Engineer: A phenylalanine on a helix, with charged residues around it, marks this site. The target is the ATPase component of an ABC-type sugar transport system from Caballeronia, possibly just one domain, and the binder is an antibody Fv.

Target: MIYVSSHRQPRDVLNCLEDKLPSVSTSKLGSASELLVGPNAWLVTLTPSQYGSTVKVQKSSEDYGGLPEPEMRFDIARCTT

Starting design: VH: QVQLQESGPGLVKPSETLSLTCTVSGFTSSYPEIHWVRQAPGKGLEWLGVIDLNGVTFYNTPFTSRLTISVDTSKNQFSLKLSSVTAADTAVYYCARTLNSALDHWGQGTLVTVSS VL: EIVLTQSPDFQSVTPKEKVTITCRASQSVGSRLHWYQQKPDQSPKLLIKHTSTLESGIPSRFSGSGSGTDFTLTINSLEAEDAATYYCQQDYSVRRTFGQGTKLEIK

Computed backbone of the complex, before any changes:
Amino acid sequence: MIYVSSHRQPRDVLNCLEDKLPSVSTSKLGSASELLVGPNAWLVTLTPSQYGSTVKVQKSSEDYGGLPEPEMRFDIARCTT
Amino acid sequence: QVQLQESGPGLVKPSETLSLTCTVSGFTSSYPEIHWVRQAPGKGLEWLGVIDLNGVTFYNTPFTSRLTISVDTSKNQFSLKLSSVTAADTAVYYCARTLNSALDHWGQGTLVTVSS
Amino acid sequence: EIVLTQSPDFQSVTPKEKVTITCRASQSVGSRLHWYQQKPDQSPKLLIKHTSTLESGIPSRFSGSGSGTDFTLTINSLEAEDAATYYCQQDYSVRRTFGQGTKLEIK
Repeated sequence: MIYVSSHRQPRDVLNCLEDKLPSVSTSKLGSASELLVGPNAWLVTLTPSQYGSTVKVQKSSEDYGGLPEPEMRFDIARCTT
Repeated sequence: QVQLQESGPGLVKPSETLSLTCTVSGFTSSYPEIHWVRQAPGKGLEWLGVIDLNGVTFYNTPFTSRLTISVDTSKNQFSLKLSSVTAADTAVYYCARTLNSALDHWGQGTLVTVSS
Repeated sequence: EIVLTQSPDFQSVTPKEKVTITCRASQSVGSRLHWYQQKPDQSPKLLIKHTSTLESGIPSRFSGSGSGTDFTLTINSLEAEDAATYYCQQDYSVRRTFGQGTKLEIK
């Protein structure tokens, strides 16, 4: 479980994540965006906040050959800082 | 136009630290990332690691204990340090840039020879 | 680690011929496969990004195709200046890997 607060605007973070994360499927849930990463390996929830964005990252209980956690952390960090 | 230039000593003694600088000019408005890639004489390309403008790094697995990549954004300079070098680290070292994915701009490369 | 295996390792070719170079990945990389050209004593140069997108300034005789694990670089009418080593590269993983290279020589 990863929680990140970012001053980057939601559209900027979303565009970065969609560009950097492999095999992304994006959907809307209210004002939030949900990104399914890899073959169902990670769920990334991007939520607007008052001064930027909040990013929540959850790993699937099953390993479908998705990104290793260190690579996921790098991709989140480079899109939220 | 984006231009990248590697610089540093061409000769490094075994067990010492190899230290290189990549100077980037002709900047864009996107979030560029700088990669280091090396090529031993007569061999293929080997990716070493990446850094963004905020200093977020990722290193290739064999190098995680020896490699440090850093950035000085005030000078548009990116540095590579590789500690405890051996003859196996003799190579041409390149810095290269990506905005999104592919390495679309490369420096000319600098040969570093590790020799007693 | 995603291993990229190119075929052939080298090829001696006649000008005007069609040349095909393959790259096979040890696991799917989607479309995140790029091709580079490296002439003797020069830096690599990006030819094709994302499997099939030609980089600006690259002649239209170059094309790329494939998906998943199997990718192809095609040179439709080889010119003498195309004598070089060609590398595929994936960035599906943050850890980039390159193929071992394919050297093209002119007969």

Analyst: That is target Phe74, and the starting design meets it with both its heavy chain (HC) and light chain (LC). Numbering is sequential along each chain, without an antibody scheme. Every structure and binding effect here is computed rather than measured.

Engineer: With the starting design as the current lead, what's the likely effect of HC E33Y?

Analyst: Likely a loss in binding. HC Glu33 forms salt bridges with target Lys20 and Arg78. The variant has no reliable pose, but a neutral, bulky tyrosine presumably suits that basic pair poorly.

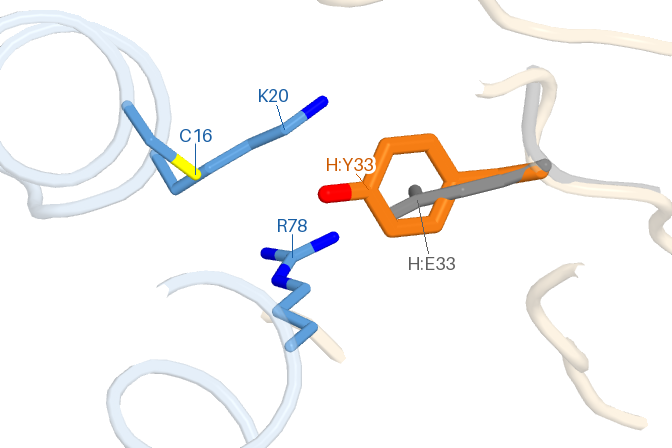
HC E33Y overlaid on the current lead's pose, with the old side chain gray, the new one orange, and target Cys16, Lys20 and Arg78 blue. Dashes in these pictures mark polar contacts in a single prediction; the discussion ignores those that don't recur across predictions.

Engineer: Does HC F58M tend to improve or spoil binding?

Analyst: It is predicted to spoil it. HC Phe58 rests against target Pro70, Glu71 and Phe74. Methionine's placement is uncertain, though a flexible chain may cover that surface less well than a flat ring.

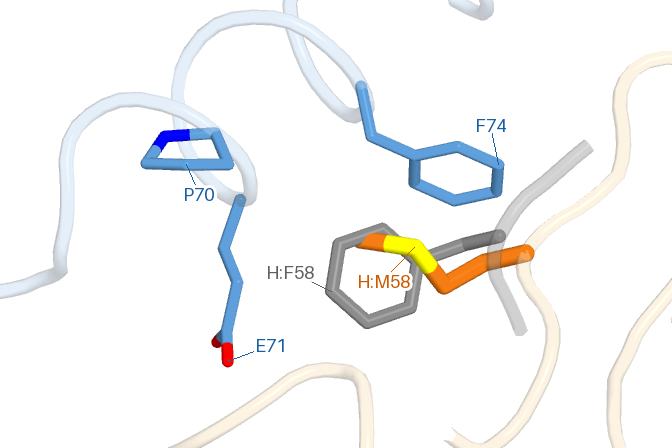
HC F58M beside target Pro70, Glu71 and Phe74.

Engineer: Is HC Y31P/F58G an improvement or a regression?

Analyst: A predicted regression, with no dependable pose. HC Tyr31 has no steady contact to lose, whereas glycine removes the HC Phe58 ring entirely. That loss is a plausible cause, but proline could also distort its loop.

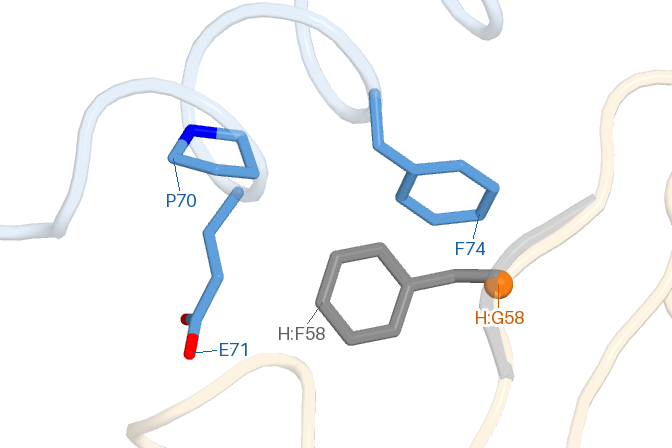
HC F58G overlaid on the current lead's pose, with target Pro70, Glu71 and Phe74.

Engineer: Does HC E33D/N100P leave binding intact?

Analyst: No, it impairs modelled binding, and the new contacts are unresolved. The shorter aspartate may struggle to reach target Lys20 and Arg78, while proline may disturb the backbone hydrogen bond from HC Asn100 to that lysine.

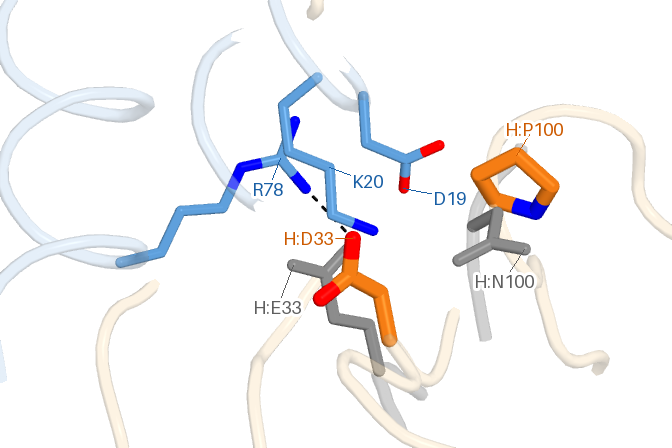
HC E33D/N100P near target Asp19, Lys20 and Arg78.

Engineer: Up, down or flat: how does HC V56F/T57I affect binding?

Analyst: Down, by prediction. HC Val56 lies against target Phe74, which HC Thr57 only grazes. Larger side chains might crowd that spot, but without a trustworthy pose this is conjecture.

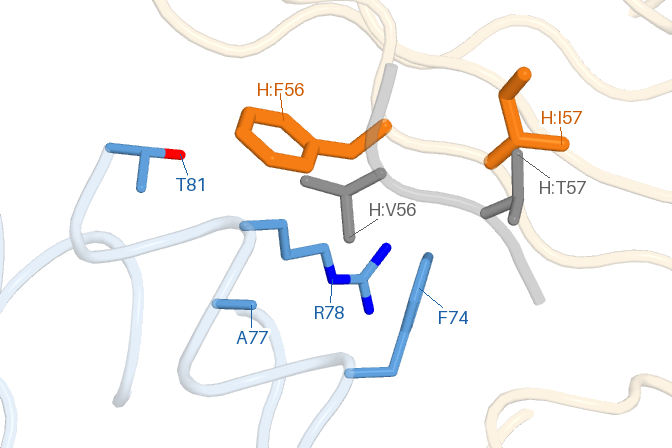
HC V56F/T57I with target Phe74, Ala77, Arg78 and Thr81.

Engineer: Is binding stronger or weaker with LC R32K?

Analyst: Neither; it is computed to be about equal. LC Arg32 hydrogen-bonds to the backbone of target Asp19, while lysine only brushes target Asp19 and Lys20. HC Asn100 loses its bond to target Lys20, and HC Val56 gains contact with target Ala77. Keeping the positive charge may be enough here. The current lead stays.

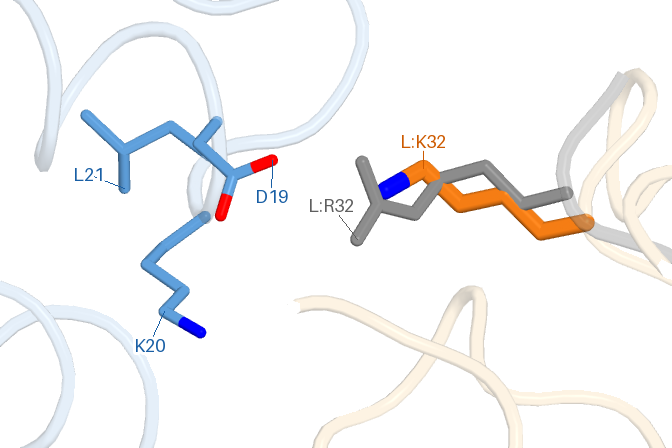
LC R32K beside target Asp19, Lys20 and Leu21.

Engineer: What's the likely effect of HC E33H with LC S93I?

Analyst: Likely a loss in binding, with the pose unsettled. Histidine lacks the negative charge that HC Glu33 offers target Lys20 and Arg78. Isoleucine lacks the hydroxyl with which LC Ser93 bonds to target Glu71. Either could matter.

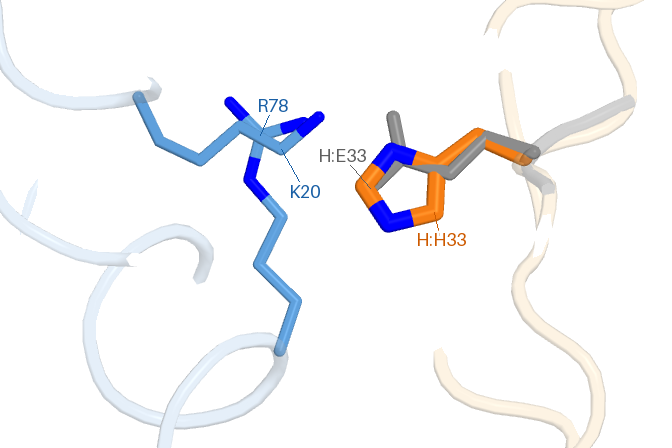
HC E33H overlaid on the current lead's pose, with target Lys20 and Arg78.

Engineer: Does HC F58Y with LC R96I tend to improve or spoil binding?

Analyst: The prediction is that it spoils it. Removing LC Arg96 should ease repulsion with nearby target Arg78, while tyrosine adds a polar hydroxyl to the ring facing target Phe74. No clear pose emerges to explain the result or separate the mutations.

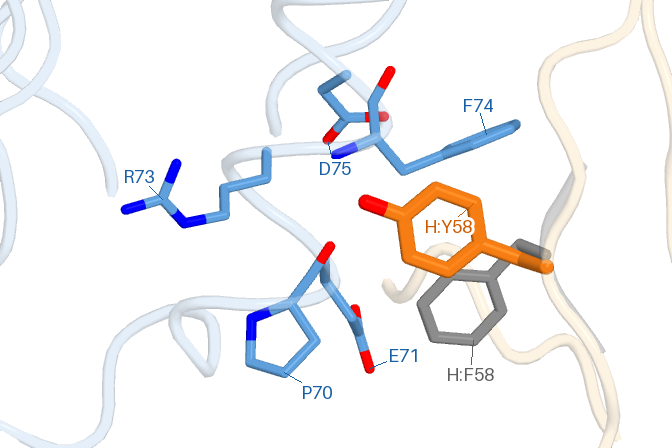
HC F58Y overlaid on the current lead's pose, with target Pro70, Glu71, Arg73, Phe74 and Asp75.

Engineer: Is HC N54G/F58Y an improvement or a regression over the current lead?

Analyst: A computed regression, again of uncertain geometry. Glycine removes the HC Asn54 side chain, which hydrogen-bonds to target Thr81. Both designs containing HC F58Y fare worse, which casts suspicion on the hydroxyl, though neither isolates it.

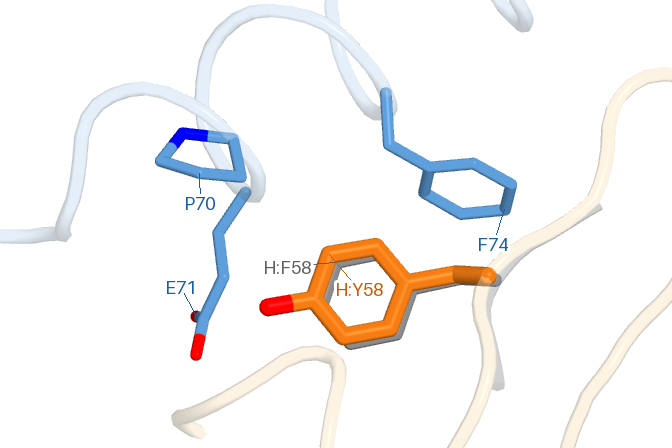
HC F58Y beside target Pro70, Glu71 and Phe74.

Engineer: Does HC N54A with LC T51A leave binding intact?

Analyst: Yes, predicted binding is essentially untouched. HC Ala54 gives up the hydrogen bonds to target Thr81 and hardly reaches it, and LC position 51 has no steady contact either way. The bond from HC Asn100 to target Lys20 also goes. Those bonds seem dispensable, but neither mutation is carried forward.

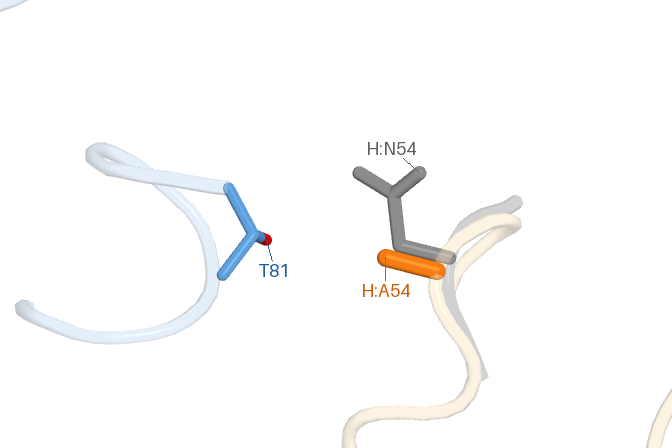
HC N54A next to target Thr81.

Engineer: Up, down or flat for HC T98E?

Analyst: Predicted binding goes up, and this becomes the current lead. HC Thr98 has no steady contact, whereas glutamate forms salt bridges with target Lys20 and Arg78. HC Ser101 gains hydrogen bonds to target Asp19, and LC Arg32 settles against target Pro22. HC Glu33 loses its bridge to target Arg78, and HC Asn100 its bond to target Lys20, but a well-placed acid apparently outweighs that.

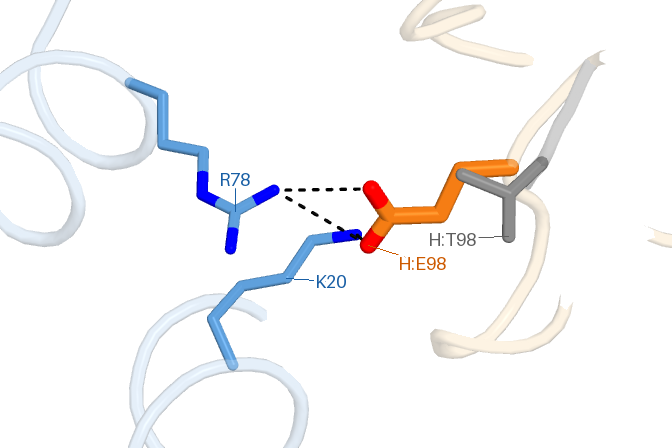
HC T98E with target Lys20 and Arg78.

Engineer: Stronger or weaker when HC D52T is added?

Analyst: Stronger, as modelled, so it is kept. HC Asp52 only skims target Arg78 and Thr81, while threonine fits against target Phe74 and Arg78. HC Val56 also reaches target Ala77. Despite the nearby arginine, this spot seems to prefer a small, partly nonpolar side chain to an acid.

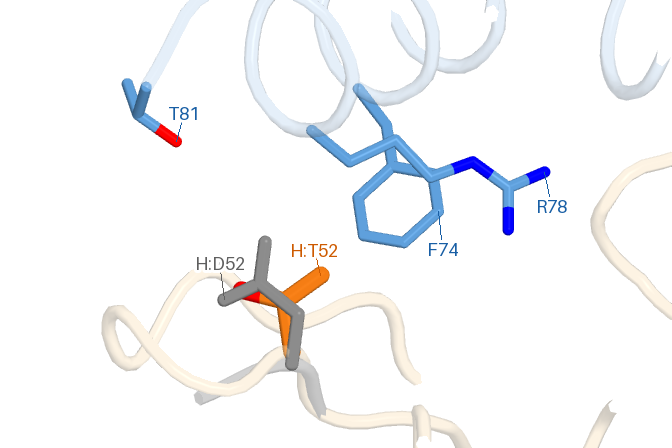
HC D52T among target Phe74, Arg78 and Thr81.

Engineer: What's the likely effect of HC F58S with LC S52N?

Analyst: Likely a large loss in binding. HC Ser58 still touches target Phe74 but loses the ring's contacts with target Pro70 and Glu71, and HC Asn54 drops a hydrogen bond to target Thr81. LC position 52 has no steady contact before or after, so the missing ring is the likelier cause, though it is not isolated.

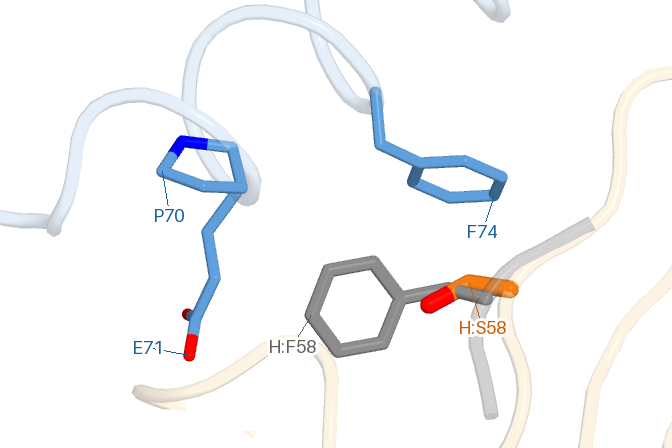
HC F58S beside target Pro70, Glu71 and Phe74.

Engineer: Does LC Y92R leave binding intact?

Analyst: Yes, it is expected to stay about the same, and the current lead keeps tyrosine. Both side chains lean on target Pro22, suggesting that arginine's hydrocarbon stem can stand in for the ring here.

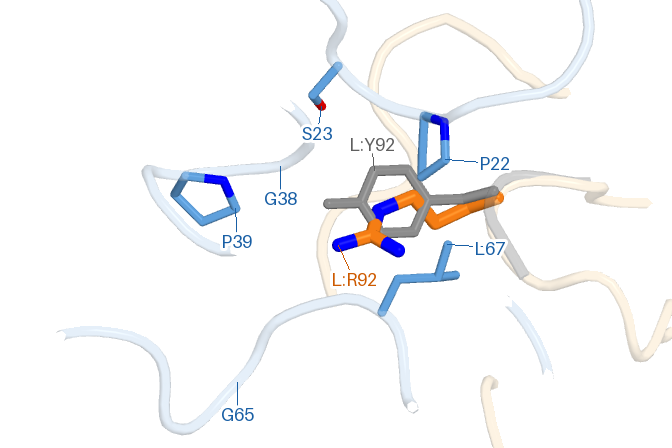
LC Y92R with nearby target residues including Pro22, Ser23 and Leu67.

Engineer: Is HC F58R an improvement or a regression?

Analyst: A large predicted regression. Arginine keeps contact with target Phe74 and hydrogen-bonds to the backbone of target Pro70, but loses the ring's packing against target Pro70 and Glu71. A new polar bond seems poor compensation for that broad nonpolar contact.

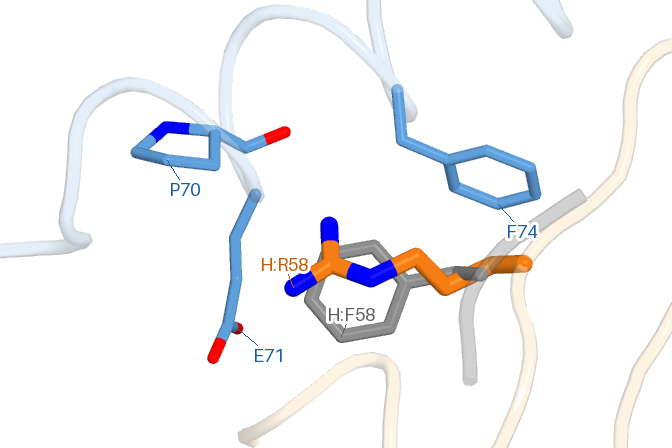
HC F58R facing target Pro70, Glu71 and Phe74.

Engineer: Does binding hold up with LC R32Y?

Analyst: No, computed binding is impaired. Tyrosine still meets target Pro22, but arginine's hydrogen bonds to the backbone of target Asp19 and Lys20 vanish, as does a bond from HC Ser101 to target Asp19. Since lysine is tolerated in the starting design with little contact, positive charge near this helix end may matter more than any particular bond.

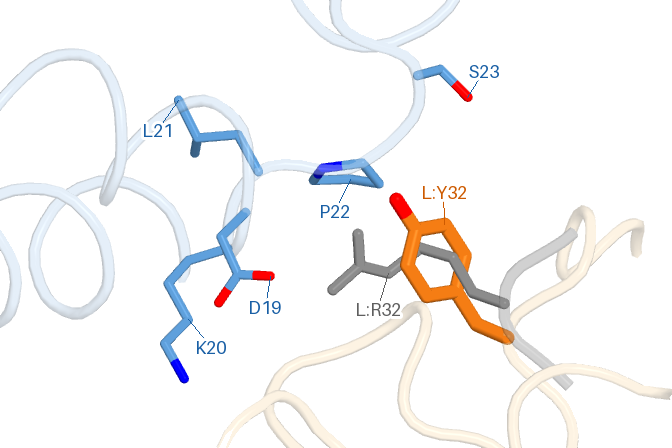
LC R32Y along target Asp19 through Ser23.

Engineer: Up, down or flat for HC P32E with LC R95Y?

Analyst: Up, in the prediction, and both join the current lead. LC Tyr95 lies against target Glu71, where arginine has no steady contact. HC position 32 makes none in either form. Meanwhile HC Glu33 loses its bridge to target Lys20, and HC Asn54 and Ser101 lose hydrogen bonds to target Thr81 and Asp19, respectively. The new packing may help, but so might replacing the proline.

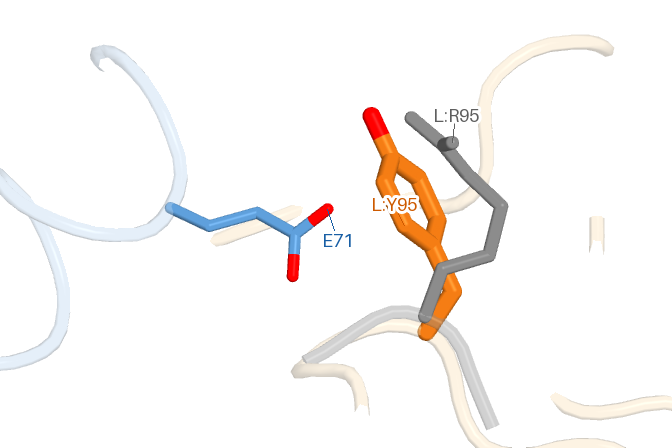
LC R95Y next to target Glu71.

Engineer: Stronger or weaker with HC N54A and LC D91Y?

Analyst: Predicted to be stronger, and both are kept. HC position 54 goes from packing against target Thr81 to grazing it, and LC position 91 has no steady contact before or after. HC Ser101 regains a hydrogen bond to target Asp19, and LC Arg32 adds one to the backbone of target Glu18. The mutated residues' own contacts don't explain the gain, so it may be indirect.

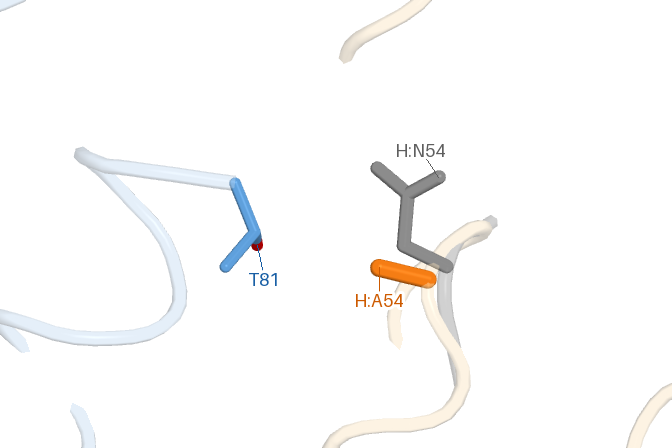
HC N54A beside target Thr81.

Engineer: Which design ranks best overall?

Analyst: That one, with HC P32E/D52T/N54A/T98E and LC D91Y/R95Y. Its predicted binding is far better than the starting design's, and its interface is modelled with confidence.

Best design: VH: QVQLQESGPGLVKPSETLSLTCTVSGFTSSYEEIHWVRQAPGKGLEWLGVITLAGVTFYNTPFTSRLTISVDTSKNQFSLKLSSVTAADTAVYYCARELNSALDHWGQGTLVTVSS VL: EIVLTQSPDFQSVTPKEKVTITCRASQSVGSRLHWYQQKPDQSPKLLIKHTSTLESGIPSRFSGSGSGTDFTLTINSLEAEDAATYYCQQYYSVYRTFGQGTKLEIK

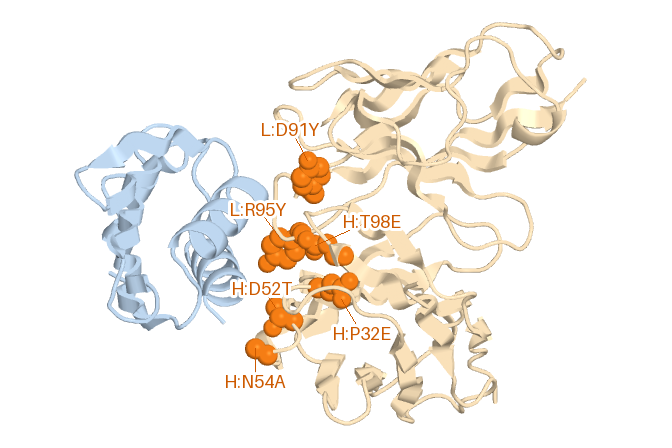
The whole final complex, with the target pale blue, the binder pale orange and side chains that differ from the start as orange spheres.

Engineer: What does this target want from a binder?

Analyst: The predictions favor nonpolar cover around target Phe74: phenylalanine at HC 58, supported by the compact HC Val50, Thr52 and Val56 and LC Val94. They also favor glutamates facing the basic pair. In the best design, HC Glu98 bridges target Lys20 and Arg78, and HC Glu33 pairs with that arginine again.

A positive side chain at LC 32 appears to suit the target backbone from Glu18 to Leu21. Small hydroxyl side chains meet the acids, HC Ser101 at target Asp19 and LC Ser93 at target Glu71, where LC Tyr95 adds packing. HC 54 accepts alanine, and LC 92 takes tyrosine or arginine.

The predictions argue most against replacing HC Phe58, and also against tyrosine at HC 33 or LC 32. Other substitutions at HC 33 and extra bulk at HC 56 and 57 look unfavorable too, though that evidence comes only from combined mutations.